# Nanobody mutants against a bacterial plasmid stabilization protein

The starting design is a 122-residue nanobody (VHH) that meets its target, a bacterial plasmid stabilization protein, mainly through CDR3.

Target sequence: MVRLSRRAEKALLVLDARLQERVKEAIRELAGSPLSGKKLKGQFEGLRSYRLGPLRIVYRFTKDWLEVAFVDYRKDVYR

Starting nanobody: QVQLQESGGGLVQPGGSLTLSCAASGYGASKLTGGWFRQAPGKENEGVAAISSSGSRTTYADSVKGRFTISRDNAKDTVYLRMNSLKPEDTAIYYCASSSDGILSRLFFDYWGQGTQVTVSS

Numbering runs sequentially along each chain, not by an antibody scheme. All structures and effects described here are computational predictions, not measurements.

The nanobody's CDR3, from Asp101 to Phe108, follows the target's N-terminal strand (Met1 to Leu4) and reaches helical residues between Glu9 and Arg28. CDR2 rests on target Met1, while framework residues Tyr60 and Asp62 engage target Arg3. Each mutant is compared with the parent sequence, meaning the best design up to that point.

## 1. T58V and S105R

Thr58 in CDR2 grazes target Met1, while Ser105 in CDR3 sits against target Leu4 and hydrogen-bonds to Glu9. Engineered into the parent sequence, T58V and S105R greatly loosen predicted binding. No reliable complex emerges. Arginine may be too long for the serine's site, although the paired mutations cannot be separated here.

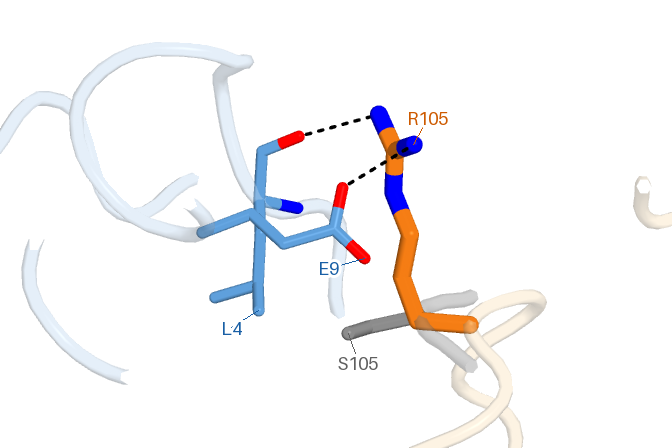
S105R beside target Leu4 and Glu9, with the old side chain gray, the new one orange and target residues blue. These views use one predicted model apiece and draw its polar contacts as dashes; some don't hold up in repeat predictions, and the text doesn't count them.

## 2. S105K

This mutant changes only Ser105, the neighbor of target Leu4 and Glu9. S105K is predicted to weaken binding severely. Again the nanobody finds no convincing placement. A positive charge looks attractive beside a glutamate, but the site probably lacks room for a long side chain.

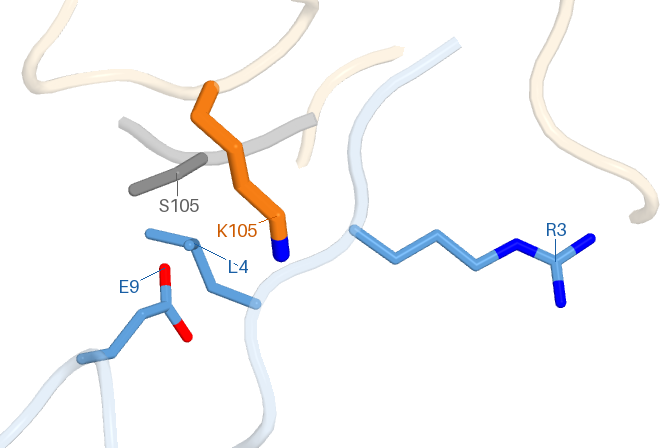
S105K with target Arg3, Leu4 and Glu9.

## 3. G102L

Gly102 in CDR3 forms a backbone-to-backbone hydrogen bond with target Val2. In the G102L variant, the modelled interaction is strengthened. Leucine keeps that bond and also packs against target Met1, probably supplying hydrophobic contact that glycine cannot. G102L joins the parent sequence.

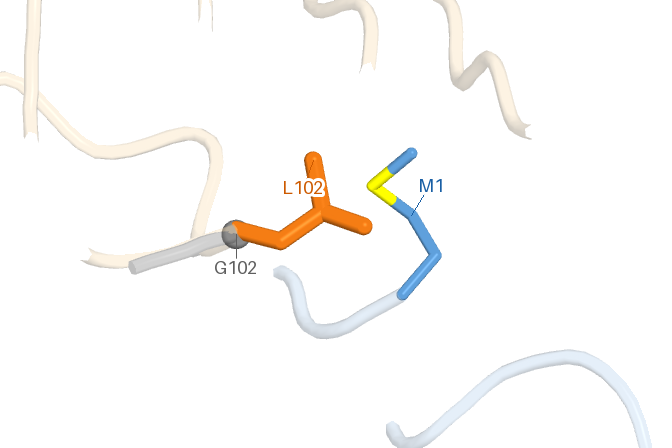
G102L with target Met1.

## 4. D101G

Asp101 in CDR3 lies against target Arg28 and forms a salt bridge with it. Introducing D101G sharply loosens computed binding. The complex can no longer be modelled with confidence. Glycine removes the charge and adds flexibility, and either could unsettle this end of the loop.

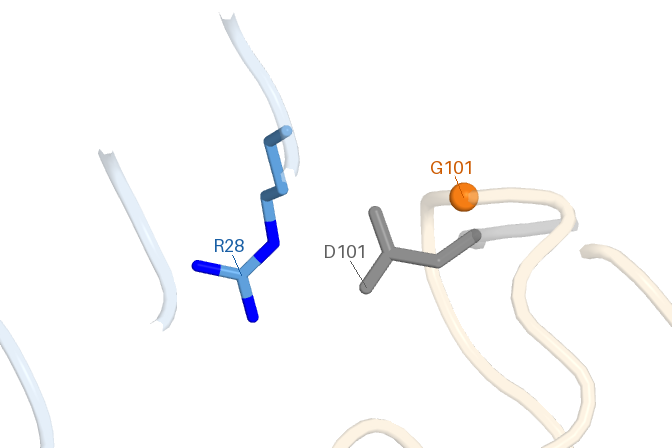
D101G with target Arg28.

## 5. L104I

Leu104 in CDR3 pairs its backbone with that of target Val2. L104I is predicted to weaken binding substantially. Isoleucine retains the hydrogen bond and touches target Arg3, while nanobody Asp62 loses its salt bridge to that arginine. These contacts do not clearly explain so large a drop, though branching next to the backbone may fit poorly here.

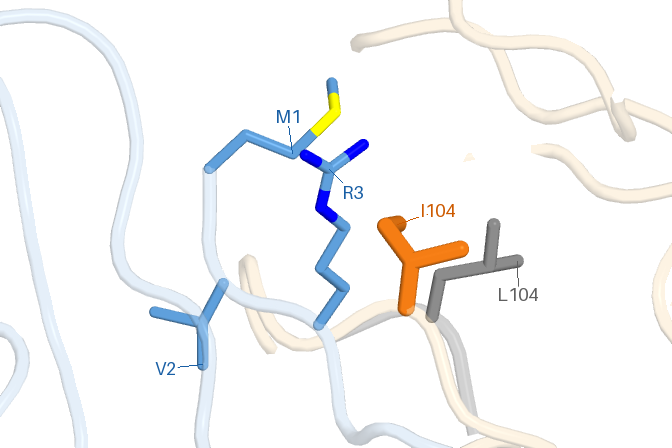
L104I with target Met1, Val2 and Arg3.

## 6. T59Y and L104Y

Thr59 in CDR2 rests on target Met1, and Leu104 hydrogen-bonds to the target's Val2 backbone. With T59Y and L104Y together, the predicted interaction is roughly preserved. Both tyrosines contact target Arg3, the Val2 bond survives, and nanobody Ile103 gains contact with target Arg28. The nanobody's Asp62 salt bridge disappears, so gains and losses may cancel. Neither mutation is retained.

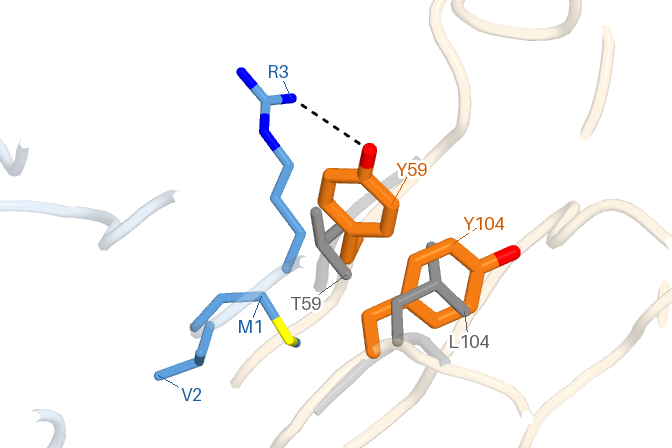
L104Y and T59Y with target Met1, Val2 and Arg3.

## 7. I103V and L107V

In CDR3, Ile103 contacts target Val2. Leu107 touches target Glu9, Leu12 and Leu13, with a backbone hydrogen bond to Lys24. Engineered into the parent sequence, I103V and L107V tighten predicted binding.

Val103 stays on target Val2. Val107 keeps the leucine contacts and hydrogen bond, leaves Glu9, and packs against target Gln20 and Lys24. The nanobody's Asp62 salt bridge and the backbone bonds from Leu102 and Leu104 to target Val2 are lost. Smaller side chains may seat the loop better against the helices, but neither mutation can be credited alone. Both are carried forward.

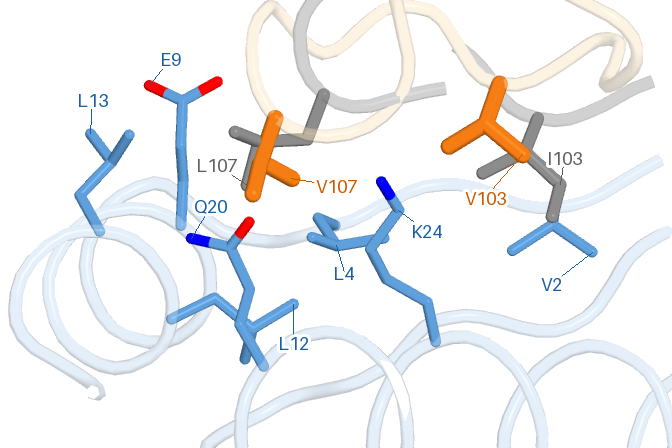
L107V and I103V with target Val2, Leu4, Glu9, Leu12, Leu13, Gln20 and Lys24.

## 8. V103S

The nanobody's Val103 packs against target Val2. V103S is predicted to weaken binding drastically. The model yields no dependable binding arrangement. Serine is small and polar, which suggests that this position needs a hydrophobic side chain to cover the target's valine.

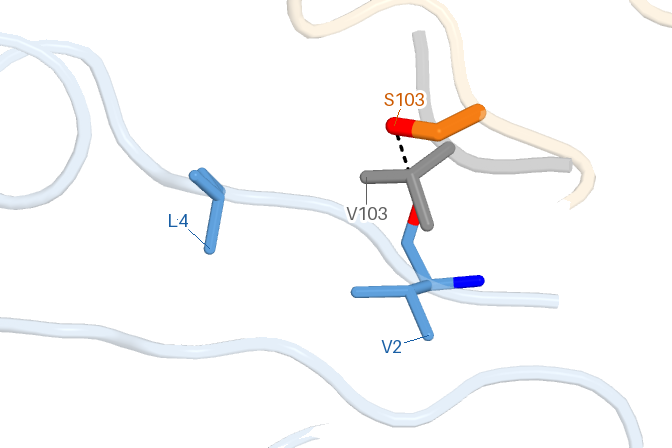
V103S with target Val2 and Leu4.

## 9. L102I and V103I

Leu102 and Val103 cover target Met1 and Val2, respectively. In the L102I and V103I double mutant, the computed interaction is weakened. Ile103 still meets Val2, but Ile102 has no consistent contact with the target. Losing the Met1 packing is a plausible cause, although the extra bulk at 103 may contribute.

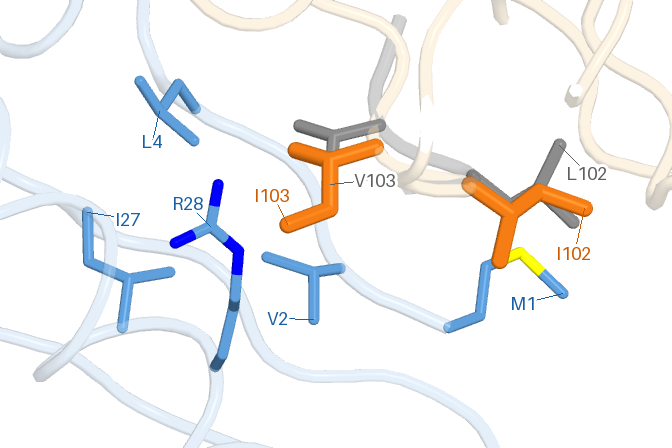
V103I and L102I with target Met1, Val2, Leu4, Ile27 and Arg28.

## 10. R106K

Arg106 in CDR3 binds target Glu9 through a salt bridge and a backbone hydrogen bond, and also touches Leu13. The R106K mutation largely preserves modelled binding. Lysine keeps the backbone bond and lies against Glu9, without the salt bridge or Leu13 contact. A long, positive side chain seems sufficient. The parent sequence keeps arginine.

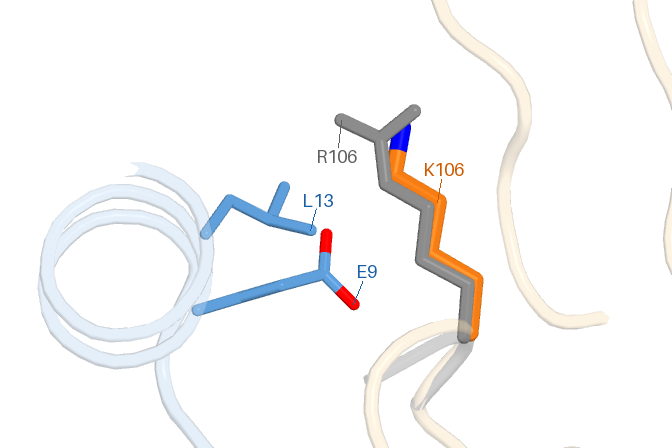
R106K with target Glu9 and Leu13.

## 11. D101G in the updated parent sequence

Asp101 still contacts and pairs its charge with target Arg28, now in a nanobody carrying Val103 and Val107. Here D101G is predicted to weaken binding greatly. Glycine makes no lasting target contact, and new packing between nanobody Phe108 and Arg28 does not compensate. The same result in both backgrounds suggests that the salt bridge anchors the loop.

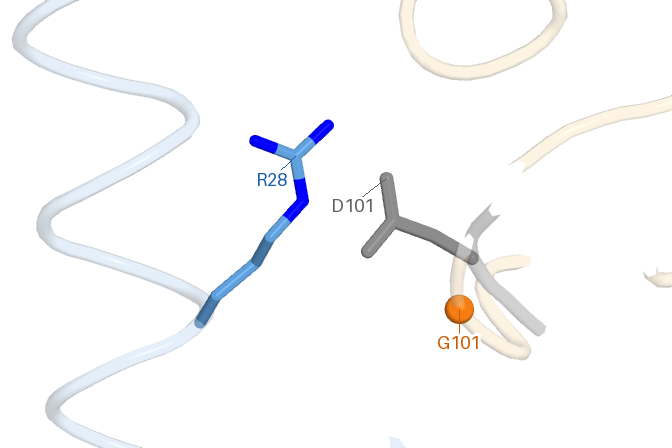
D101G with target Arg28.

## 12. D101E and R106H

Asp101 forms a salt bridge with target Arg28, and Arg106 forms one with target Glu9 while touching Leu13. In the D101E and R106H variant, the predicted interaction is severely weakened. No trustworthy complex is obtained. Glutamate keeps the charge but lengthens its reach, while histidine is shorter than arginine and mostly neutral. Either or both could be responsible.

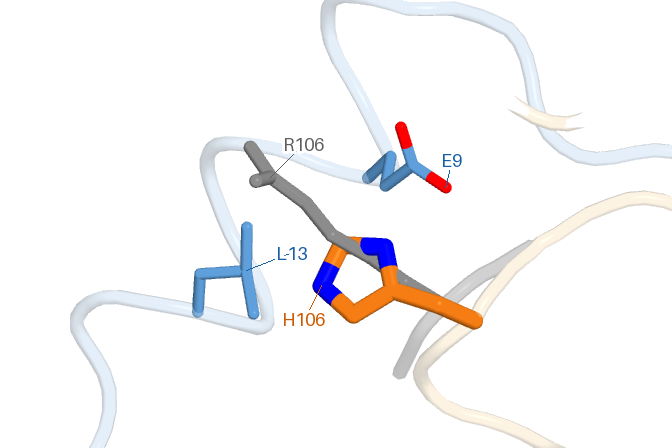
R106H with target Glu9 and Leu13.

## 13. L102S

The nanobody's Leu102 rests against target Met1. Placed in the parent sequence, L102S loosens computed binding. Serine still touches Met1, and both it and nanobody Leu104 regain backbone bonds to target Val2, while nanobody Val107 loses target Gln20. The restored bonds apparently do not make up for the smaller hydrophobic surface.

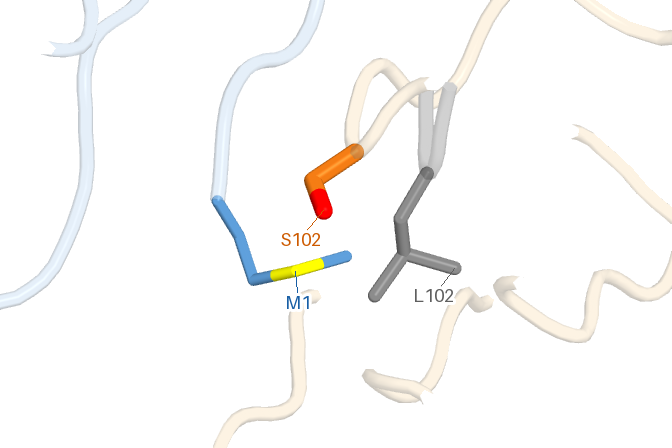
L102S with target Met1.

## 14. L104F

Leu104 now only brushes target Val2. L104F is predicted to strengthen binding. Phenylalanine forms a backbone hydrogen bond with Val2, as does nanobody Leu102. The ring gains no clear packing of its own, so it may help indirectly by holding the loop against the target's strand. L104F enters the parent sequence.

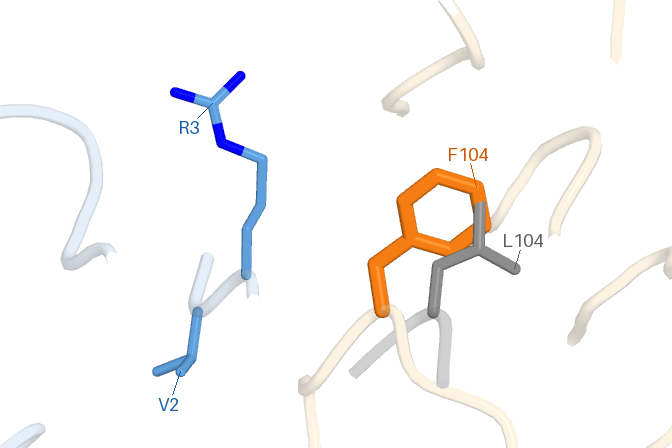
L104F with target Val2 and Arg3.

## 15. T58L

Thr58 in CDR2 makes only marginal contact with target Met1. In the T58L variant, the modelled interaction is essentially preserved. Leucine is just as peripheral, so its greater hydrophobicity probably finds little to cover. Threonine stays.

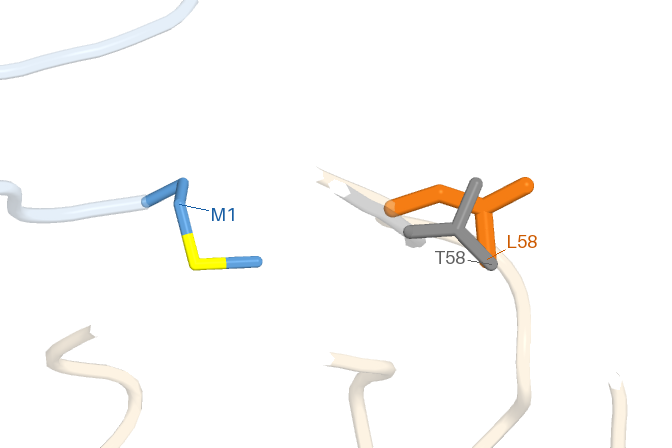
T58L with target Met1.

## 16. R106N

Arg106 lies along target Glu9, held by a salt bridge and a backbone hydrogen bond. Introducing R106N loosens predicted binding. Asparagine hardly reaches Glu9, and nanobody Val107 loses target Gln20. Contacts appear between nanobody Glu46 and target Arg6 (a salt bridge), Phe104 and target Arg3, and Ser105 and target Glu9, but they do not compensate. Since lysine is tolerated, length and positive charge probably matter here.

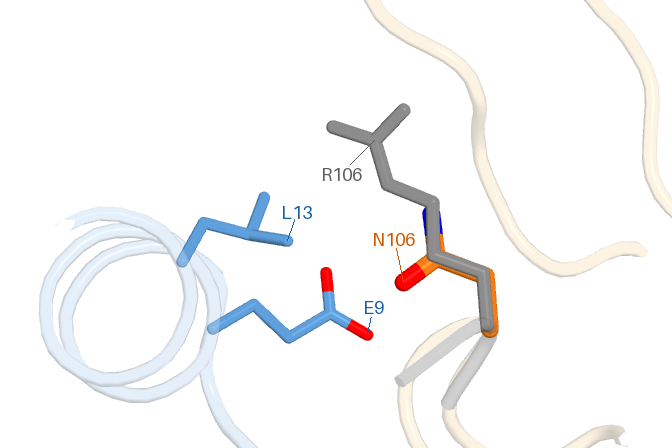
R106N with target Glu9 and Leu13.

## 17. L102S and V107L

Leu102 contacts target Met1 and bonds to the Val2 backbone. Val107 touches target Leu12, Leu13, Gln20 and Lys24, hydrogen-bonding to the last. Together, L102S and V107L are predicted to weaken binding.

Ser102 keeps its contacts, and Leu107 keeps the hydrogen bond but no longer packs against Gln20 or Lys24. Nanobody Arg106 loses its backbone bond to target Glu9, while Phe108 gains target Arg28. L102S alone was already unfavorable, so the share due to V107L is uncertain.

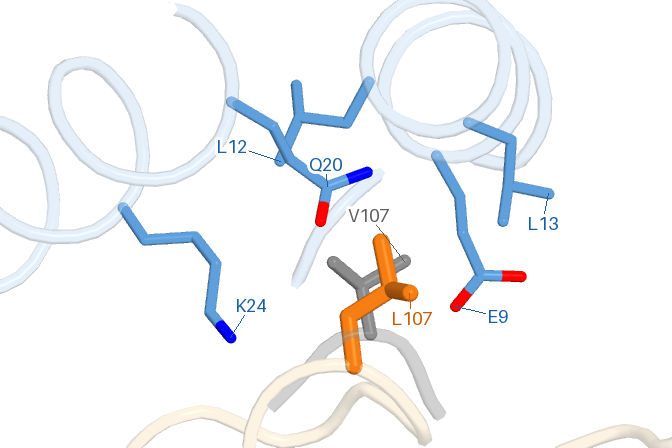
V107L with target Glu9, Leu12, Leu13, Gln20 and Lys24.

## 18. S105Y

Ser105 nestles against target Leu4 and hydrogen-bonds to Glu9. In the S105Y variant, the computed interaction is greatly weakened. Tyrosine touches target Arg3, Leu4 and Glu9 and bonds to the Leu4 backbone, and nanobody Phe108 gains target Arg28. However, the backbone bonds from nanobody Leu102 and Phe104 to target Val2, and from Arg106 to target Glu9, all vanish. The bulky ring likely pushes the loop out of place.

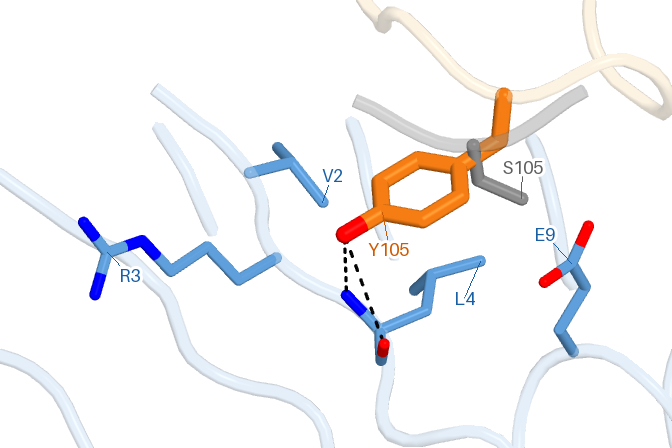
S105Y with target Val2, Arg3, Leu4 and Glu9.

## 19. L102Y

Leu102 combines packing on target Met1 with a backbone bond to Val2. Engineered into the parent sequence, L102Y loosens modelled binding. Tyrosine still reaches Met1 but loses the hydrogen bond, perhaps because its ring cannot fit without shifting the backbone.

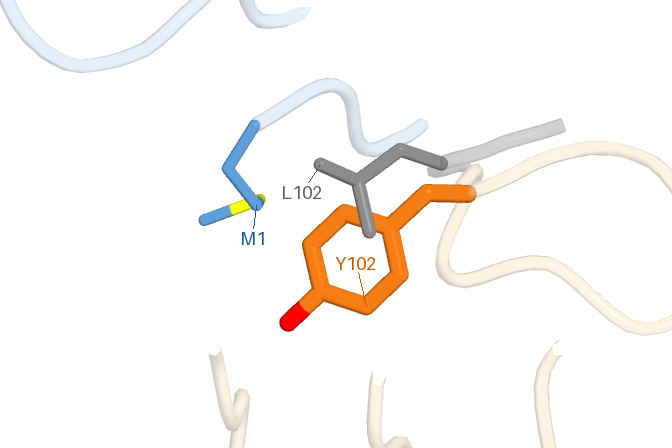
L102Y with target Met1.

## The resulting design

The best design carries G102L, I103V, L104F and L107V, all in CDR3. It is predicted to bind far better than the starting nanobody, with a confidently modelled interface.

Final sequence: QVQLQESGGGLVQPGGSLTLSCAASGYGASKLTGGWFRQAPGKENEGVAAISSSGSRTTYADSVKGRFTISRDNAKDTVYLRMNSLKPEDTAIYYCASSSDLVFSRVFFDYWGQGTQVTVSS

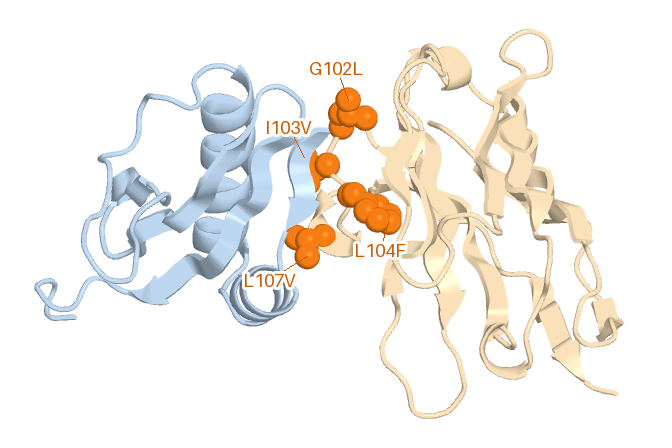
The whole final complex, with the target pale blue, the nanobody pale orange and side chains that differ from the start as orange spheres.

## What the predictions favor against this target

The predictions favor a CDR3 that follows the target's N-terminal strand and covers the neighboring helices, with hydrophobic packing supported by complementary charges.

Along the strand, leucine at nanobody position 102 suits target Met1 better than glycine, serine or tyrosine. Position 103 needs a hydrophobic side chain, such as valine, against target Val2. Phenylalanine is preferred at 104, where the backbone pairs with Val2. Position 105 favors a small serine that fits against target Leu4 and hydrogen-bonds to Glu9.

On the helices, nanobody Asp101 pairs with target Arg28, and arginine or lysine at 106 faces target Glu9. Val107, favored together with Val103, covers target Leu12, Leu13, Gln20 and Lys24. Phe108, which was never varied, packs against target Leu4, Lys24 and Ile27. CDR2 position 58 appears to contribute little.

The changes to avoid are glycine at 101, serine at 103, isoleucine at 104, long or bulky residues at 105, and a short, neutral residue at 106. New contacts seem to help only when the rest of the loop stays well seated.